Target, a GYD domain-containing protein from a bacterium of the candidate phyla: MKKKNFVVLMKMTEKGLNVGKDTPKWIRKAIEDFKKMEGATLNGFYKVMGDNDFLALIEVDDDETALAFVMLLSSTGYVRTTTLKAFTLDQLDEAIDKIS

Starting binder, an antibody Fv with heavy and light variable domains: VH: QVQLVQSGAEVKKPGSSVKVSCKASGGSSKLYLLGWVRQAPGQGLEWVGSVLMLFGSPNYARKFQGRVTITADKSSNIAYMELTSLRFEDTAVYYCARTPFYQYEDGDTAGIGGMDVWGQGTTVTVSS VL: QSALTQPPSASGSPGQSVTISCTGTYNNIGYGDFVSWYQQHAGKVPKLMIFEVSKRPSGVPDRFSGSKSGNTASLTVSGLQAEDEADYYCSSLDPIDFVEVFGGGTKLTVL

The site is largely helical. Heavy L31, L52, L54 and F55 cover a mostly hydrophobic patch formed by target M37, A68, M71 and L72. The third heavy loop lies across target S74 and S75 and reaches R80 on a strand, which forms salt bridges with heavy D106 and D108. The light chain meets target K15, V19, W26, T76 and Y78.

Residues are numbered sequentially along each chain, not by an antibody scheme. All structures and outcomes here come from computation, and no affinity has been measured. Each candidate is built on and compared with the best design so far, called the reference.

## Candidate 1: heavy 104

With Y to Q at heavy position 104, binding is expected to stay level with the reference, and the substitution is not kept. Neither side chain has a stable contact with the target. Nearby, heavy D108 loses its salt bridge to target R80 and heavy A110 its packing on S74, apparently without cost.

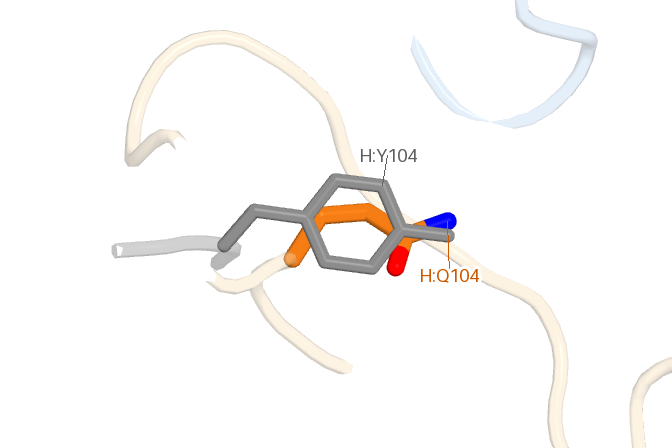
Y to Q at heavy position 104, old side chain gray and new orange, with no target residue (blue in these close-ups) near enough to be drawn. Throughout, dashed lines are the polar contacts of just the one model drawn; the description keeps to bonds found in a majority of the models.

## Candidate 2: light 34

Should F to H at light position 34 be adopted, the target is predicted to be held about equally tightly, so the reference stands. Phenylalanine only grazes target S75, and histidine grazes S75 and T76. Such marginal contact probably leaves little to distinguish a nonpolar ring from a polar one.

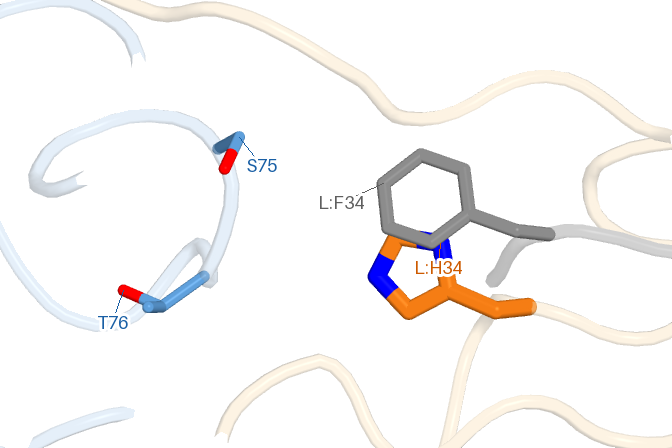
F to H at light position 34, with target S75 and T76.

## Candidate 3: heavy 55 and 102, light 33

Combining F to L at heavy position 55, Y to F at heavy 102 and D to P at light 33 gives a binder modelled as about as effective as the reference, which is retained. Heavy L55 keeps the packing on target D33 and M37 but exchanges L72 for K36. Either ring at heavy 102 only brushes target M71, while proline at light 33 gives up the salt bridge to target K15. Neither that bridge nor the ring at heavy 55 seems indispensable, although opposing effects could cancel.

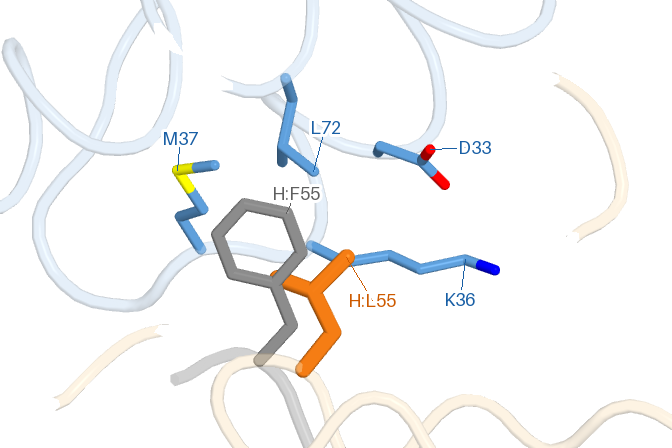
F to L at heavy position 55, with target D33, K36, M37 and L72.

## Candidate 4: heavy 102 and 106, light 33

Once Y to F at heavy position 102, D to A at heavy 106 and D to E at light 33 are introduced, binding is expected to decrease, and the set is discarded. The complex cannot be modelled reliably, so the new contacts are unknown. Alanine cannot preserve the salt bridge from heavy 106 to target R80, whereas glutamate retains the charge that pairs light 33 with target K15. Since candidate 3 tolerates heavy F102, the lost acid is a reasonable suspect, but it is not tested alone.

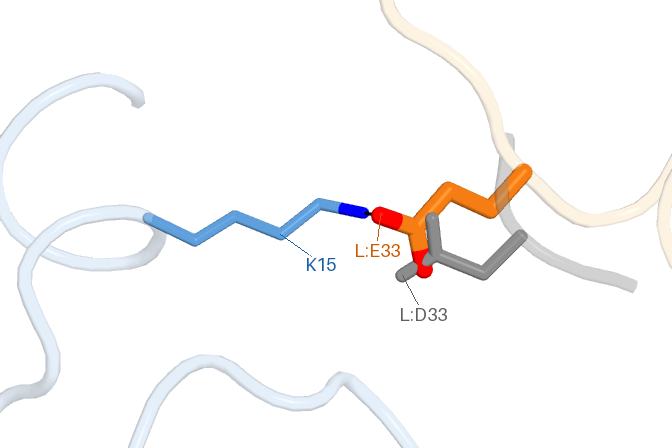
D to E at light position 33, with target K15.

## Candidate 5: heavy 101, 108 and 110

Should F to Y at heavy position 101, D to Y at 108 and A to L at 110 be adopted, the predicted hold on the target is far weaker, and none is kept. No dependable binding geometry emerges. In the reference, heavy F101 rests on target L72 and S75, heavy D108 pairs with R80, and heavy A110 fits against M71, S74 and S75. All three replacements are larger and may crowd the loop against the target, though their effects cannot be separated.

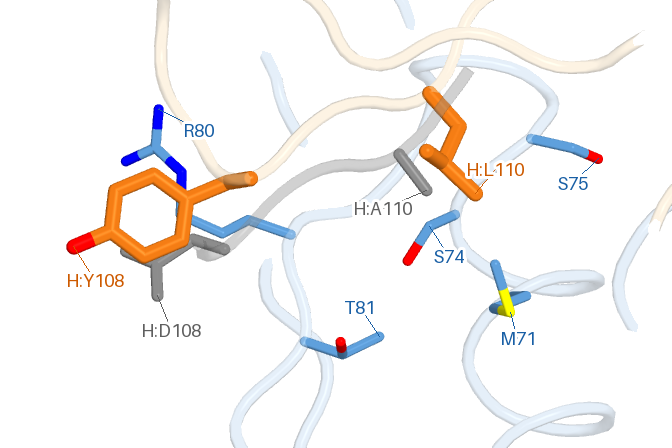
A to L at heavy position 110 and D to Y at 108, with target M71, S74, S75, R80 and T81.

## Candidate 6: heavy 111

As a variant of the reference, G to R at heavy position 111 is predicted to bind about equally well and is not carried forward. Glycine has only glancing contact with target S75, and arginine adds a similar touch on G77. There appears to be room for the long side chain, but no partner for its charge.

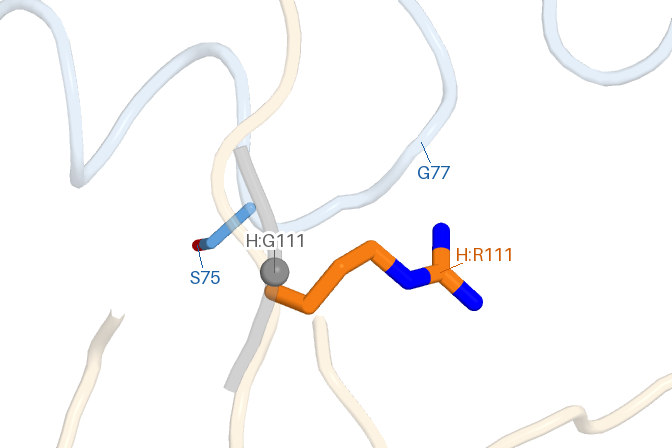
G to R at heavy position 111, with target S75 and G77.

## Candidate 7: heavy 54

With L to W at heavy position 54, binding is expected to increase, and this candidate becomes the reference. Leucine packs only on target M37. Tryptophan keeps that contact, extends over E64, T65 and A68, and hydrogen bonds to T65. Its broad indole ring, which carries a hydrogen-bond donor, plausibly suits this partly polar edge of the hydrophobic patch. Packing also appears between heavy L52 and target D33, heavy F55 and target A68, and light D33 and target K15.

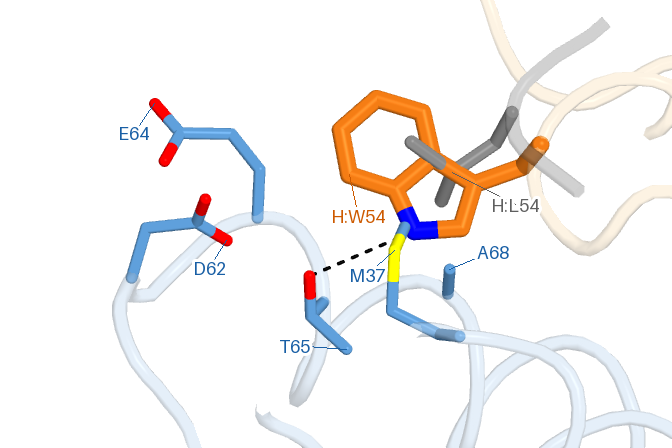
L to W at heavy position 54, with target M37, D62, E64, T65 and A68.

## Candidate 8: heavy 31 and 106, light 98

Should L to F at heavy position 31, D to Y at heavy 106 and F to K at light 98 be adopted, the target is predicted to be held more weakly, so the reference stays. Heavy F31 adds target L72 to the packing on A68 and M71, but heavy Y106 loses the R80 salt bridge and finds no lasting contact. Light F98 skims target K29, D33 and L72, whereas lysine skims only L72 and may be repelled by K29. Heavy L52 also leaves target D33, and heavy D108 loses a backbone hydrogen bond with target T81. No single substitution can be blamed.

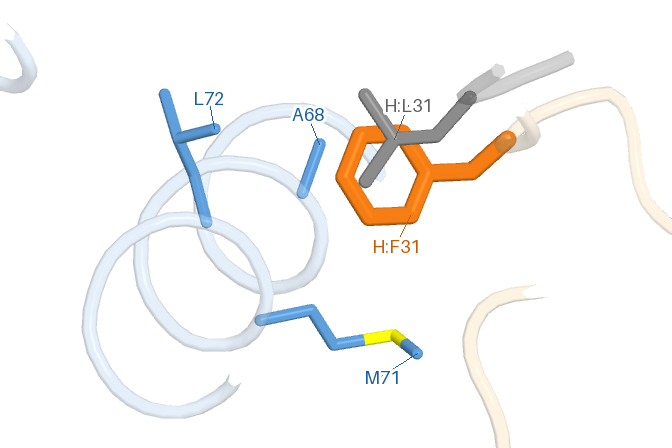
L to F at heavy position 31, with target A68, M71 and L72.

## Candidate 9: heavy 108

D to Q at heavy position 108 yields a binder computed to be about as effective as the reference, and it is not retained. Glutamine replaces the salt bridge to target R80 with hydrogen bonds to R80 and T82, packs on R80 and T81, and preserves the backbone bonds to T81. Heavy L52 meanwhile loses its packing on target L72. A neutral polar side chain seems able to stand in for the acid.

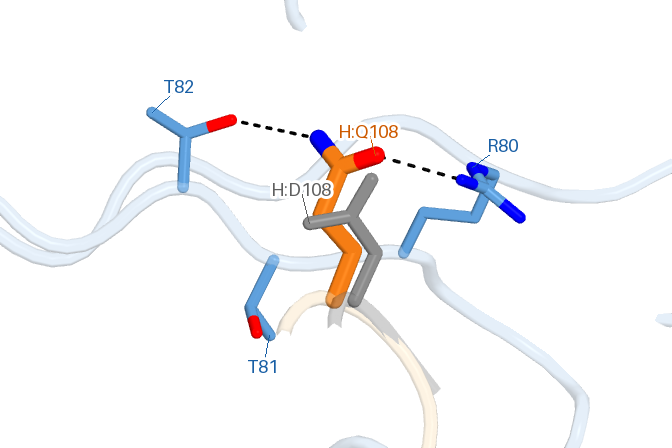
D to Q at heavy position 108, with target R80, T81 and T82.

## Candidate 10: heavy 108

Once D to N is placed at heavy position 108, binding is expected to remain level, leaving the reference unchanged. Asparagine forms no salt bridge, yet keeps the packing on target R80 and the backbone-to-backbone hydrogen bond with T81. Aspartate, glutamine and asparagine all share this pairing with the target's strand, which suggests that it matters more than the charge.

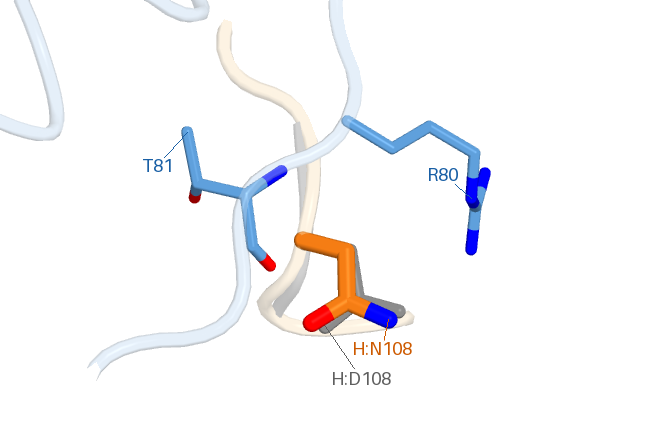
D to N at heavy position 108, with target R80 and T81.

## Candidate 11: light 98

Should F to I at light position 98 be adopted, the modelled hold on the target is weaker, and phenylalanine stays. Both residues only brush target K29, D33 and L72, so their direct contacts do not explain the result. Light D33 does lose its packing on target K15, hinting that the aromatic ring may help to position the light-chain loops.

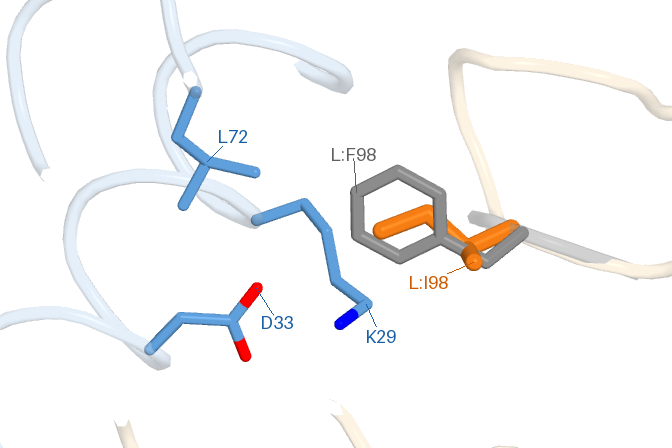
F to I at light position 98, with target K29, D33 and L72.

## Candidate 12: heavy 52, 55 and 59

The variant carrying L to V at heavy position 52, F to M at 55 and N to I at 59 is predicted to be a far weaker binder and is set aside. Its placement on the target is too uncertain to show contacts. In the reference, heavy L52 packs on target D33 and L72, heavy F55 on target D33, F34, M37, A68 and L72, and heavy N59 hydrogen bonds to target K29. Valine has less reach than leucine, and isoleucine cannot supply that side-chain bond. Either could matter, as could the methionine, although candidate 3 suggests that heavy 55 need not be aromatic.

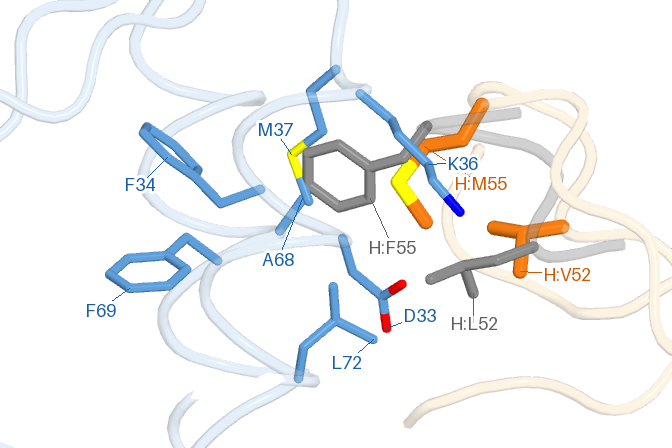
F to M at heavy position 55 and L to V at 52, with target D33, F34, K36, M37, A68, F69 and L72.

## Candidate 13: heavy 54, 103 and 106

With W to L at heavy position 54, Q to E at 103 and D to N at 106, binding is expected to decrease, and the reference is kept. Heavy L54 retreats to target M37 alone, heavy E103 grazes L67 and M71 as glutamine does, and heavy N106 loses the R80 salt bridge. Packing also disappears between heavy F55 and target F34, heavy A110 and target S74, and light Y31 and target N18. Undoing the gain isolated in candidate 7 probably contributes, so the cost of removing the acid remains uncertain.

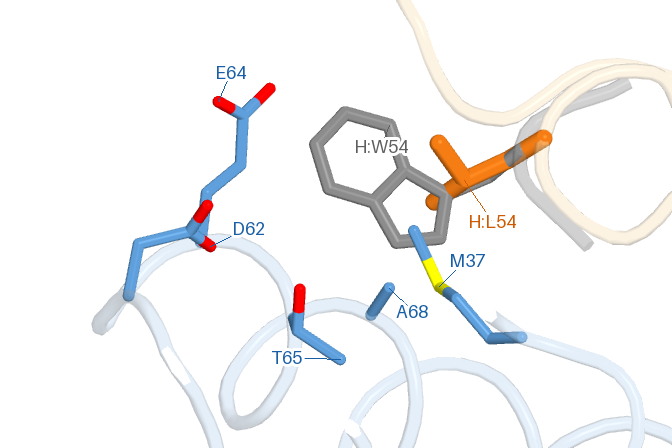
W to L at heavy position 54, with target M37, D62, E64, T65 and A68.

## Candidate 14: heavy 110

Should A to G at heavy position 110 be adopted, the target is predicted to be held more tightly, making this the new reference. Alanine packs on target S74 and S75, whereas glycine forms a backbone-to-backbone hydrogen bond with S74. Heavy Q103 also gains a hydrogen bond to S74. Removing the methyl group probably lets the loop settle closer to the helix, a reading consistent with the poor prediction for candidate 5, which includes leucine here.

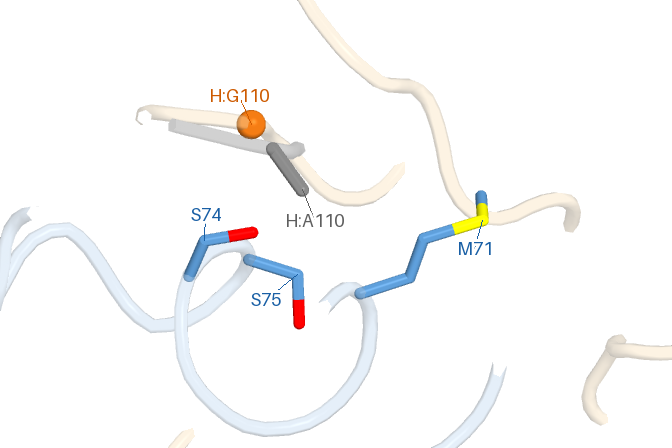
A to G at heavy position 110, with target M71, S74 and S75.

## Candidate 15: heavy 55 and 107, light 98

Together, F to P at heavy position 55, G to P at heavy 107 and F to Y at light 98 give a binder predicted to be stronger, and all three enter the reference. Heavy P55 keeps target D33 and M37 and adds K36, but relinquishes F34, A68, F69 and L72. Heavy P107 just reaches target R80, where glycine has no stable contact, and light Y98 packs on target K29 in place of L72.

Heavy L31 gains packing on target L72, while heavy W54 loses its hydrogen bond to T65, heavy S57 its packing on target D33, and heavy D108 its packing on R80. These exchanges do not readily explain the improvement. The prolines may stiffen their loops in a suitable shape, but no substitution can be credited individually.

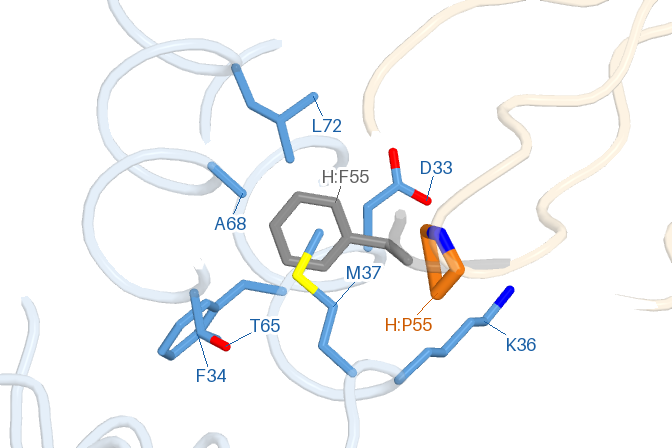
F to P at heavy position 55, with target D33, F34, K36, M37, T65, A68 and L72.

## Candidate 16: light 96

With I to V at light position 96, binding is expected to match the reference, and isoleucine is retained. The shorter valine still packs on target K25 and W26 but no longer on D22 and Y78, suggesting that these outer contacts contribute little.

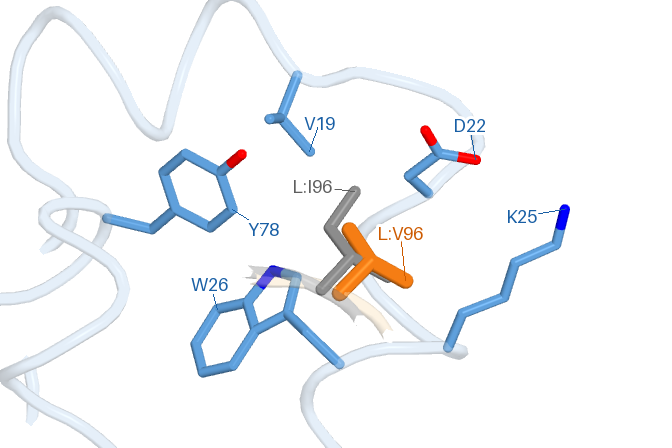
I to V at light position 96, with target V19, D22, K25, W26 and Y78.

## The final design and what the target favors

The best design is candidate 15, which is modelled with confidence and predicted to bind far better than the start. It differs from the start by heavy W54, P55, P107 and G110 and light Y98.

Final sequences: VH: QVQLVQSGAEVKKPGSSVKVSCKASGGSSKLYLLGWVRQAPGQGLEWVGSVLMWPGSPNYARKFQGRVTITADKSSNIAYMELTSLRFEDTAVYYCARTPFYQYEDPDTGGIGGMDVWGQGTTVTVSS VL: QSALTQPPSASGSPGQSVTISCTGTYNNIGYGDFVSWYQQHAGKVPKLMIFEVSKRPSGVPDRFSGSKSGNTASLTVSGLQAEDEADYYCSSLDPIDYVEVFGGGTKLTVL

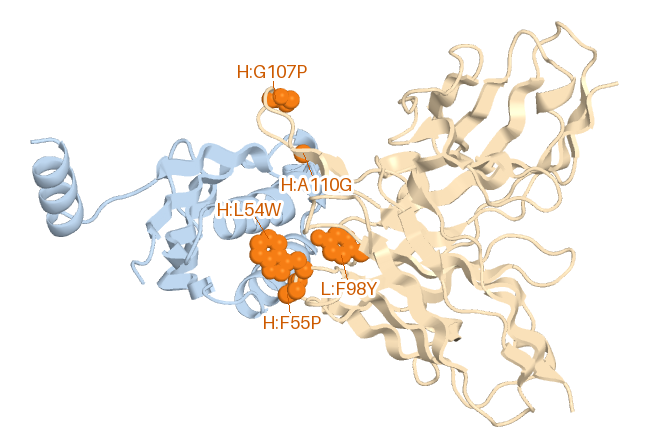
The whole final complex, with the target pale blue, the binder pale orange and the side chains that differ from the start as orange spheres.

The predictions most clearly favor two features, each tested alone: a broad tryptophan at heavy 54 over target M37, E64, T65 and A68, and glycine at heavy 110, whose backbone bonds to target S74. Around them, nonpolar heavy L31, F101 and I112 cover target A68, M71, L72 and S75, while polar heavy S57, N59 and Q103 hydrogen bond to target D33, K36, K29 and S74. Heavy 108 pairs with the backbone of target T81 and accepts an acid or an amide. The prolines at heavy 55 and 107 are favored only as a set with light Y98.

On the light chain, the predictions favor an aromatic ring at 98 beside target K29 and accept either isoleucine or valine at 96 against W26. Light Y31 and D33 engage target K15, though the salt bridge appears replaceable. Little is gained from the substitutions tried at the peripheral heavy 104, heavy 111 and light 34.

The predictions discourage returning to leucine at heavy 54 or placing isoleucine at light 98. On evidence from combined substitutions only, they also discourage enlarging heavy 101, 108 and 110 together, altering heavy 52, 55 and 59 together, and removing heavy D106, although its salt bridge is not among the final contacts.